Side-chain changes in a nanobody modelled against a bacterial TfoX/Sxy family protein

The target was a bacterial TfoX/Sxy family protein, or possibly one domain of it: MKDGSLEDLPNIGHNLVRKLEDVGILKSEDLLQKGSRAAFMLIRSSDPGACIDMLYALEGAVRGIRWHGLGDEDKQSLRQFYQSIEKSDPDE

The starting binder was a nanobody, numbered here sequentially along its chain: QVQLQESGGGLVQAGGSLRLSCVASGRITNGILMVWFRQAPGKERKFVAAIYGGETFYAESVKGRFTISRDNAKNTVHLQMNSLKPEDTAVYYCHSTSFRTKKGYWGKGTQVTVSS

Modelled complex:
Amino acid sequence: MKDGSLEDLPNIGHNLVRKLEDVGILKSEDLLQKGSRAAFMLIRSSDPGACIDMLYALEGAVRGIRWHGLGDEDKQSLRQFYQSIEKSDPDE
Amino acid sequence: QVQLQESGGGLVQAGGSLRLSCVASGRITNGILMVWFRQAPGKERKFVAAIYGGETFYAESVKGRFTISRDNAKNTVHLQMNSLKPEDTAVYYCHSTSFRTKKGYWGKGTQVTVSS
């Protein structure tokens, strides 16, 4: 659980590992400390195509579950966060 | 369109401090993500710090030494860099991206050189 590889977390495939590493999140403990929202914001700063499914995957990884196991209330909270990012845009 | 201009770079000895500024010509409000990246010679650009609303984010290598802040009244983002190390030597870029249009906005960069 501590100091583990990102690839050991649920929902985290090779492509997502690379994106996490690009923003300085190298091990599972780093992701757990930052949380899904912070990690998503960091990835999206260099990958504007990052979508809501990635945010779900990151939250699931932090909790140790497949992202389909997230409850409706949790998904709603993540969706609200995701929407807040889209409203704050320099090309408005 | 947003145009970004960095300033405040220079030559400093290890252990010293520098304060970088990024002034925007377009709208940068609390709700807009602003990011500092850096690029050392021959290496890829690397994330340094970001600010979104009142929340700040840092690469592990700079945490506790660098502080990002925003002055909305002056349309400016700052990076206070303390306890500088030779490995912090890089060109530092201010960045913002539109998630709606997928356009990225980069400044020209400012050189930071940390001598031992």

All structures and binding effects described here are computed estimates that only experiment could confirm.

1. The Ser96Asp/Arg100His variant seemed, by prediction, to bind the target less strongly than the starting design, which remained the incumbent (the best design so far). Both changes lay in CDR3 and made that loop less positive. Neither design settled into a reliable position on the target, so no contact could account for the loss.

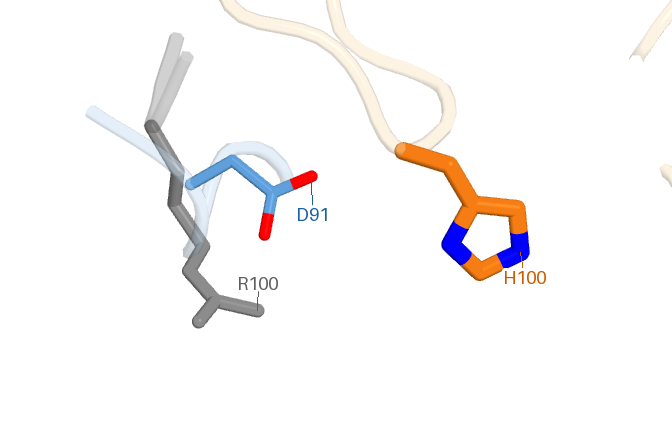
Arg100His near target Asp91, with the old binder laid onto the new pose and, as in every close-up, the old side chain gray, the new one orange and target residues blue. The close-ups each come from a single predicted structure, whose polar contacts are dashed; the discussion ignores those that don't recur across predictions.

2. Variant Phe57Tyr, assessed against the target, showed essentially no change in predicted affinity and was not kept. It added a hydroxyl to an aromatic ring in CDR2, but the binding arrangement was uncertain with either residue.

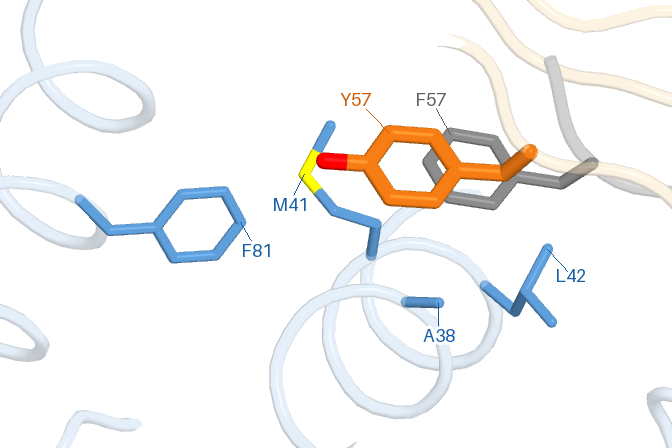
Phe57Tyr with target Ala38, Met41, Leu42 and Phe81.

3. With Tyr58Leu applied, modelled binding was roughly maintained, and the incumbent stayed. Exchanging this CDR2 ring for a branched aliphatic side chain left the nanobody still without a well-defined site.

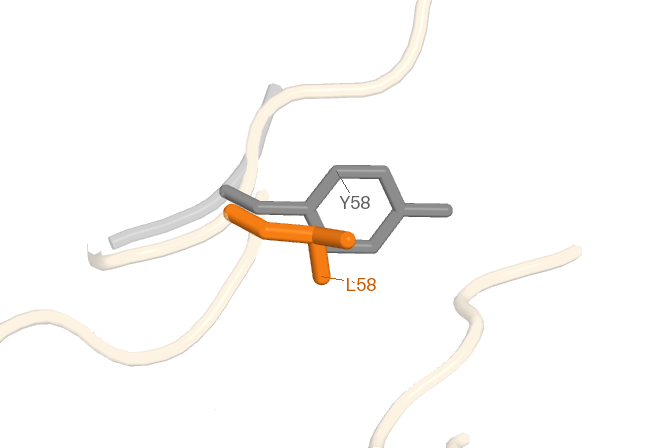
Tyr58Leu, with no target residue close enough to be drawn.

4. The Leu33Ile variant was predicted to bind less strongly than the incumbent and was set aside. The change preserved size and hydrophobicity in CDR1 while moving the branch point toward the backbone. Without a dependable complex, the loss had no structural explanation.

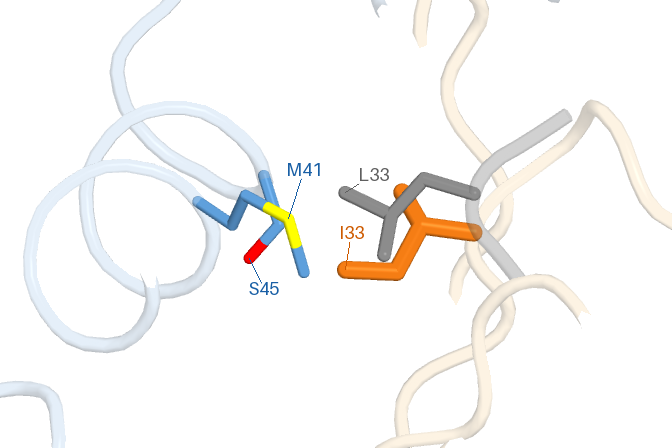
Leu33Ile with target Met41 and Ser45.

5. Variant Ile32Phe/Lys103Arg gave a loss in computed affinity and was dropped. It put a larger hydrophobic group in CDR1 and a different positive group in CDR3. Docking remained ambiguous, and the two effects could not be separated.

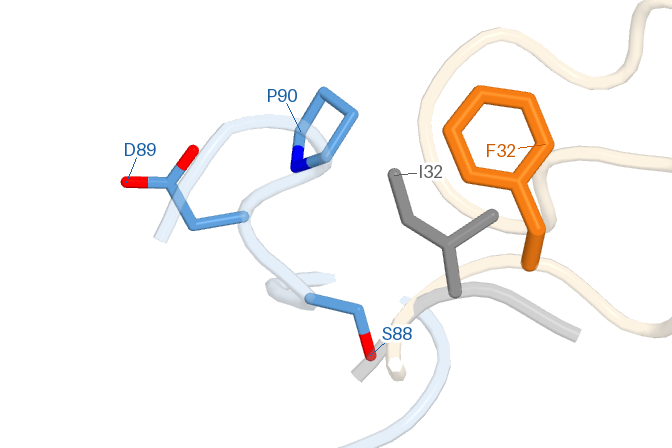
Ile32Phe with target Ser88, Asp89 and Pro90.

6. With Gly53Arg/Ser98Arg applied, predicted binding was enhanced, and this variant became the incumbent. The nanobody now took up a credible position on the target. Arg53 in CDR2 only grazed target Ser84 and Ser88, while Arg98 in CDR3 lay against target Asp89 and Pro90. Added positive charge plausibly suited the target's acidic tail, which includes Asp89, Asp91 and Glu92, although neither arginine was tested alone.

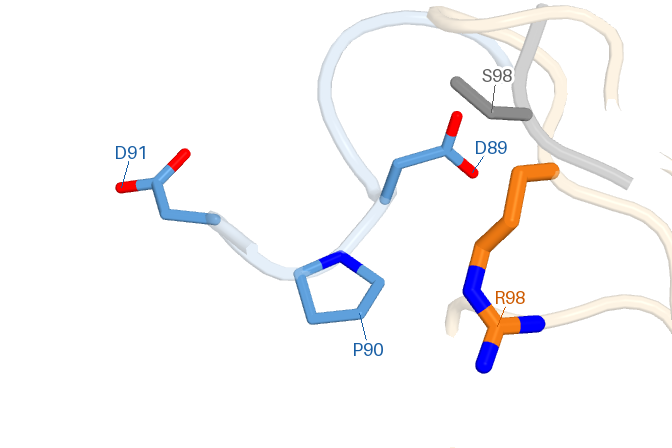
Ser98Arg with target Asp89, Pro90 and Asp91.

7. The Phe57Tyr variant, made on this new background, was predicted to bind more strongly than the incumbent and replaced it. Phe57 had rested on target Ala38 and Met41. Tyrosine kept both contacts and also reached Leu42, apparently covering more of this hydrophobic helical patch. The same change had been neutral in variant 2, which suggests that it paid off only once the nanobody had a defined site.

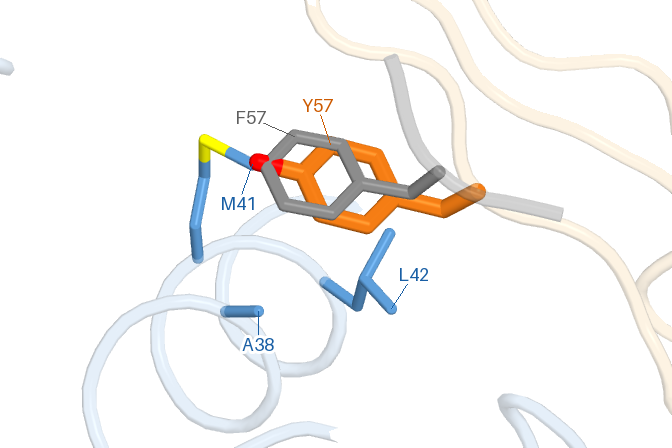
Phe57Tyr with target Ala38, Met41 and Leu42.

8. Variant Tyr57Val/Phe99Val showed a large loss in predicted affinity and was discarded. Binder Tyr57 had covered target Ala38, Met41 and Leu42. Phe99 in CDR3 had packed against target Met41, Arg44, Ile85 and Glu86, with its backbone hydrogen-bonded to Arg44 and Asp89. With two valines, no clear binding arrangement survived. The smaller side chains probably could not span these surfaces, though the share of each was unknown.

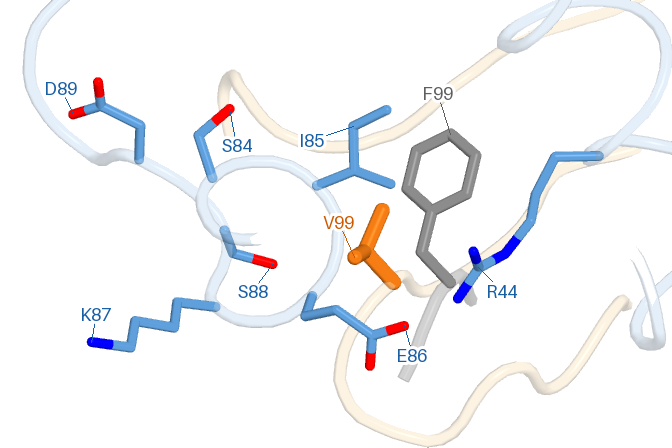
Phe99Val with target Arg44 and the stretch from Ser84 to Asp89.

9. With Lys102Phe applied, computed binding was sharply reduced, and the incumbent stood. Lys102 in CDR3 had lain against target Arg44 and Pro48, despite sharing the arginine's positive charge. Phenylalanine removed that like-charge pairing, yet the complex lost its definition. The old contacts did not explain this well; a rigid, uncharged ring may have been unsuited to a partly polar site.

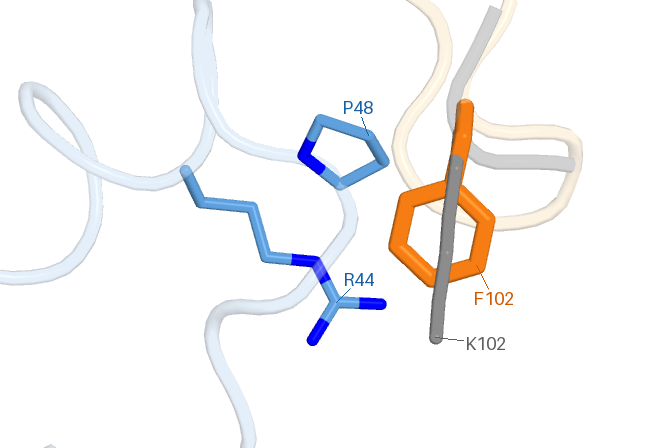
Lys102Phe with target Arg44 and Pro48.

10. The Leu33His/Arg100Tyr variant was expected to bind far less strongly than the incumbent and was not retained. Binder Leu33 had touched target Met41, while Arg100 had rested on Glu86 and Asp89 and made a backbone hydrogen bond to the latter. The variant could no longer be placed reliably. Putting a polar ring beside methionine or removing a positive charge beside two acids could each have been responsible.

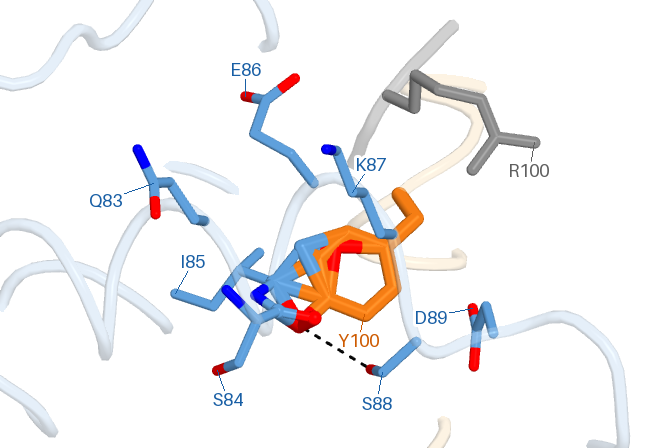
Arg100Tyr with the target stretch from Gln83 to Asp89.

11. Variant His95Gln brought a gain in predicted affinity and became the incumbent. Histidine at this CDR3 position had hydrogen-bonded to the backbone of target Ser45. Glutamine kept that bond and also packed against the serine, while binder Thr97 lost its contact there. The flexible amide may have fitted this spot more comfortably than the ring.

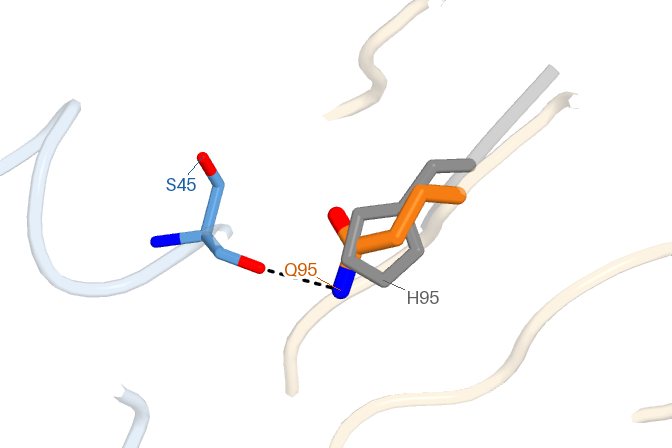
His95Gln with target Ser45.

12. With Val35Ile/Ala50Met applied, modelled binding was greatly reduced, so neither change was kept. Val35 in CDR1 had brushed target Ser45, and isoleucine brushed Leu42 as well. Ala50 in CDR2 had hardly reached Leu42, whereas methionine pressed against Ala38, Met41 and Leu42. Elsewhere, binder Thr29 met target Asp91, but Ile32 left Pro90, Leu33 left Ser45, and Tyr52 lost its hydrogen bond to Ser88. The extra bulk may have shifted the nanobody, gaining local packing at the expense of the wider fit.

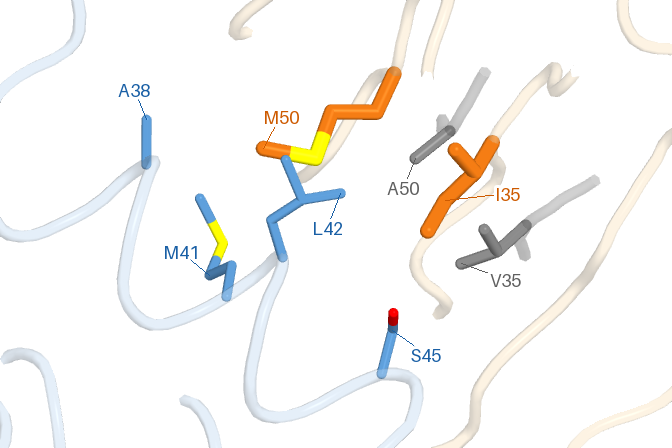
Ala50Met and Val35Ile with target Ala38, Met41, Leu42 and Ser45.

13. The Gly31Arg/Arg100Phe variant was predicted to bind much more weakly than the incumbent and was set aside. The backbone of Gly31 in CDR1 had hydrogen-bonded to target Ser88. Binder Arg100 had formed hydrogen bonds to the backbone of target Glu86 and Asp89 and a salt bridge with Asp91. No convincing complex remained after the changes. A phenyl ring cannot make such polar interactions, but a long side chain at position 31 might also have disrupted the close approach to Ser88.

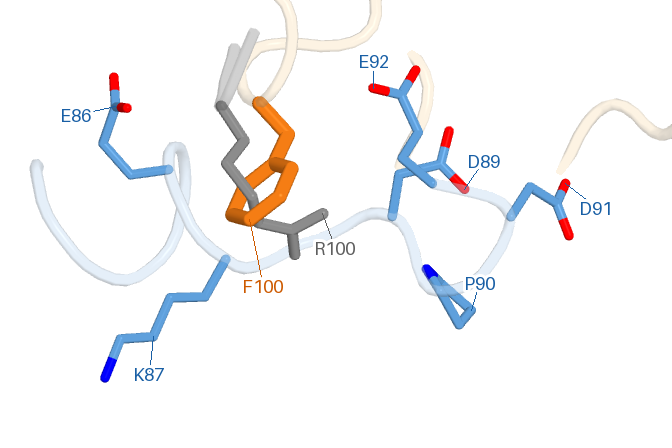
Arg100Phe with target Glu86, Lys87, Asp89, Pro90, Asp91 and Glu92.

14. Variant Lys102Arg gave a loss in computed affinity, and lysine was retained. In the incumbent, Lys102 only skirted target Arg44, Pro48, Gly49 and Tyr82. Arginine packed against Arg44 and Pro48 and hydrogen-bonded to Tyr82 and the Pro48 backbone, but brought its charge close to Arg44. Binder Gln95 also lost its packing against Ser45, and Arg100 its bond to the Glu86 backbone. Since phenylalanine had fared poorly too, the site may have disfavored broad, flat groups, charged or not.

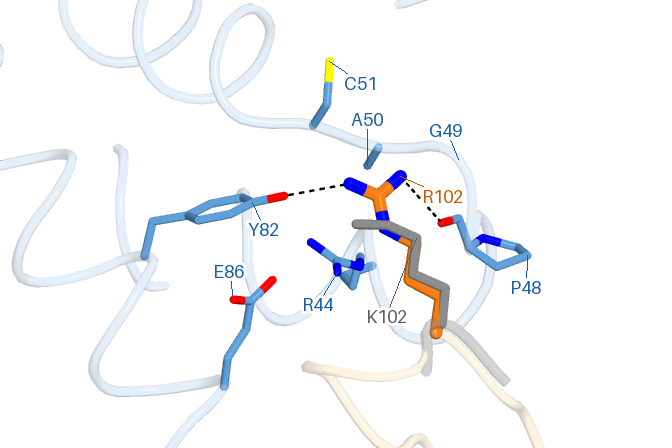
Lys102Arg with target Arg44, Pro48, Gly49, Ala50, Cys51, Tyr82 and Glu86.

15. With Gly104Ile applied, predicted binding was enhanced, and the change was carried forward. Glycine in CDR3 had scarcely contacted target Pro48, whereas isoleucine sat against both Ser45 and Pro48, probably filling vacant space with nonpolar surface. Binder Thr97 regained contact with Ser45 as Leu33 and Gln95 stopped packing there. In the framework, Glu44 moved away from the like-charged target Asp22, while Glu60 approached Asp30.

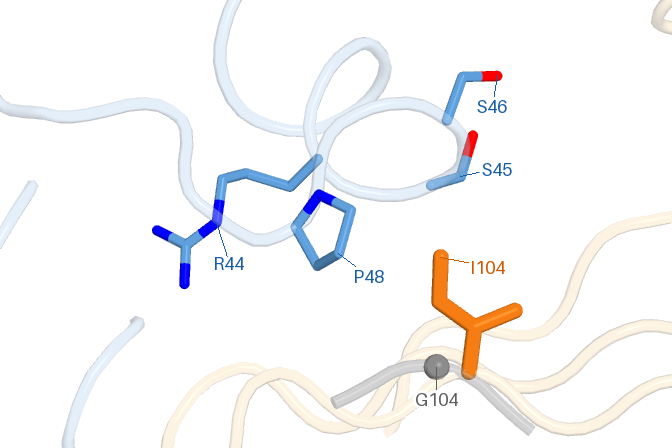
Gly104Ile with target Arg44, Ser45, Ser46 and Pro48.

16. The Asn30Asp/Gly54Glu variant was computed to bind more strongly than the incumbent and succeeded it. Neither position, in CDR1 and CDR2 respectively, made lasting contact with the target before or after. However, binder Arg98 gained a salt bridge with target Asp89, and Phe99 gained packing against Glu86. The benefit was presumably indirect, perhaps through loop conformation, and could not be assigned to either acid.

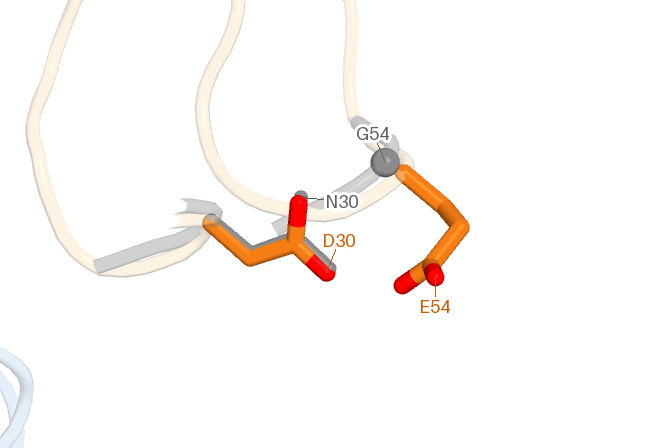
Asn30Asp and Gly54Glu, with no target residue close enough to be drawn.

17. Variant Ile32Lys/Arg53Leu showed a large drop in predicted affinity and was discarded. Binder Ile32 had lightly touched target Asp89, while lysine only grazed Ser88. Arg53 had grazed Ser88, while leucine made no consistent contact. More telling were the losses elsewhere: the bond from binder Tyr52 to Ser88, the salt bridge from Arg98 to Asp89, and the packing of Ile104 against Ser45. Binder Leu33 and Thr97 made new contacts with Ser45, and Glu44 again neared target Asp22. Changes at the rim thus appeared able to unsettle the center.

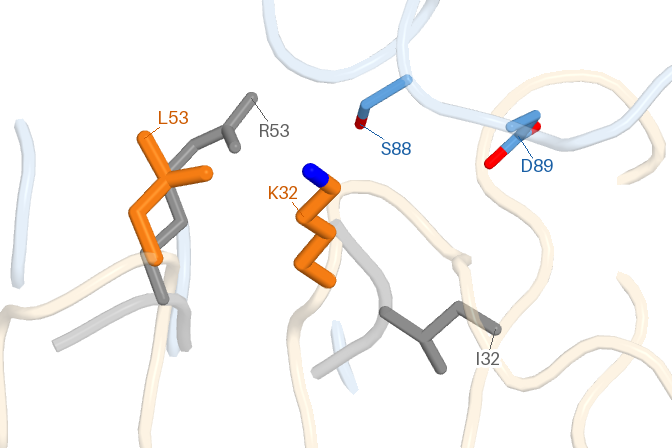
Ile32Lys and Arg53Leu with target Ser88 and Asp89.

18. With Tyr52Ile applied, modelled binding was strongly reduced, and tyrosine stayed. This CDR2 residue had packed against target Met41 and Ile85 and hydrogen-bonded to Ser88. Isoleucine, shorter and without a hydroxyl, kept only Met41. Binder Tyr57 also lost Met41, and Arg98 lost its salt bridge to Asp89. New packing by Gln95 on target Ser45 and Arg98 on Pro90 evidently did not compensate. The site appeared to need both the tyrosine's reach and its polar tip.

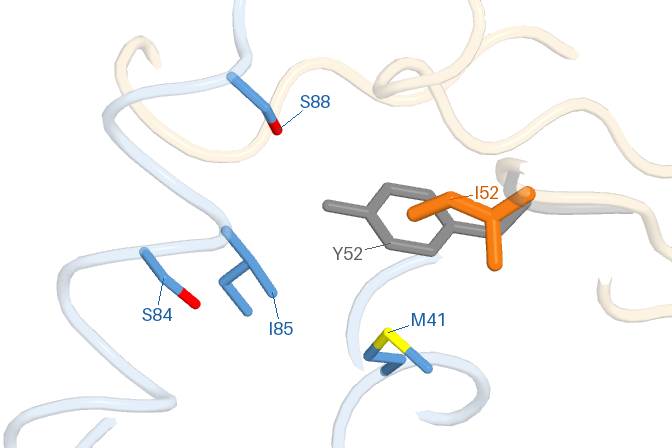
Tyr52Ile with target Met41, Ser84, Ile85 and Ser88.

19. The Gln95His variant was predicted to bind far less strongly than the incumbent, so glutamine remained. Histidine preserved the bond to the backbone of target Ser45 and added packing there, as did binder Leu33. However, Ile104 lost its contact with Ser45, Arg98 lost its salt bridge to Asp89, and binder Glu44 approached target Asp22. Here and in variant 11, glutamine was preferred whichever residue packed against the serine, suggesting that compatibility with the surrounding interface mattered more than that contact.

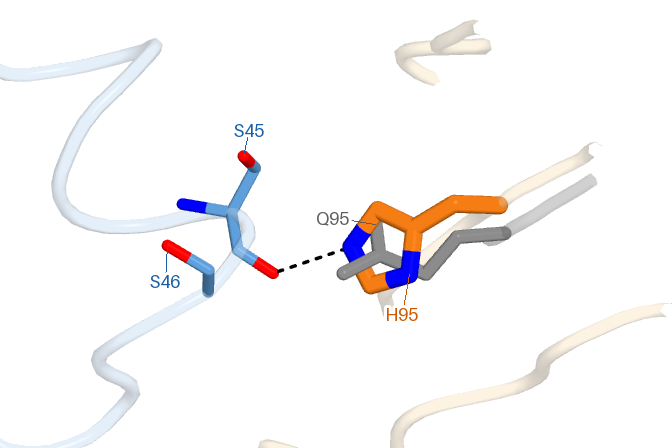
Gln95His with target Ser45 and Ser46.

The best design overall was variant 16, carrying Asn30Asp/Gly53Arg/Gly54Glu/Phe57Tyr/His95Gln/Ser98Arg/Gly104Ile. It was predicted to bind far better than the starting nanobody, through a well-defined interface.

Its sequence was: QVQLQESGGGLVQAGGSLRLSCVASGRITDGILMVWFRQAPGKERKFVAAIYREETYYAESVKGRFTISRDNAKNTVHLQMNSLKPEDTAVYYCQSTRFRTKKIYWGKGTQVTVSS

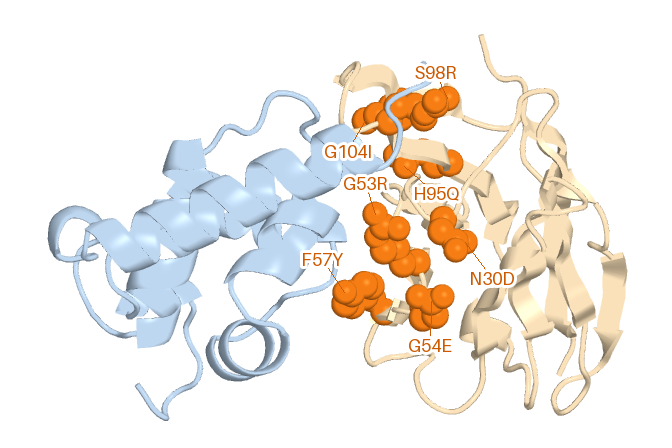
The whole final complex, with the target pale blue, the binder pale orange and side chains that differ from the start as orange spheres.

For this target, the predictions favor aromatic side chains over the hydrophobic helical surface. Binder Tyr57 covered target Ala38, Met41 and Leu42, Tyr52 joined Met41 and Ile85 to a hydrogen bond with Ser88, and Phe99 lay against Met41, Arg44, Ile85 and Glu86. Framework Phe47 extended the cover to target Val23 and Leu42. Around target Ser45 and Pro48, the models favor glutamine at binder position 95 for the backbone hydrogen bond and isoleucine at 104 for packing, with Thr97 alongside.

They also favor positive charge toward the target's acidic end, where binder Arg98 finally paired with Asp89 and Glu92, and Lys102 with Glu86. Arg100 and Gly31 appear worth retaining, although they were replaced only in combined changes and Arg100 was not among the final contacts. The predictions argue against shrinking the aromatic residues, enlarging positions 35 and 50 together, placing histidine at 95, or putting phenylalanine or arginine at 102. Above all, they disfavor a new local contact that comes at the cost of the established ones at target Ser88 and Asp89.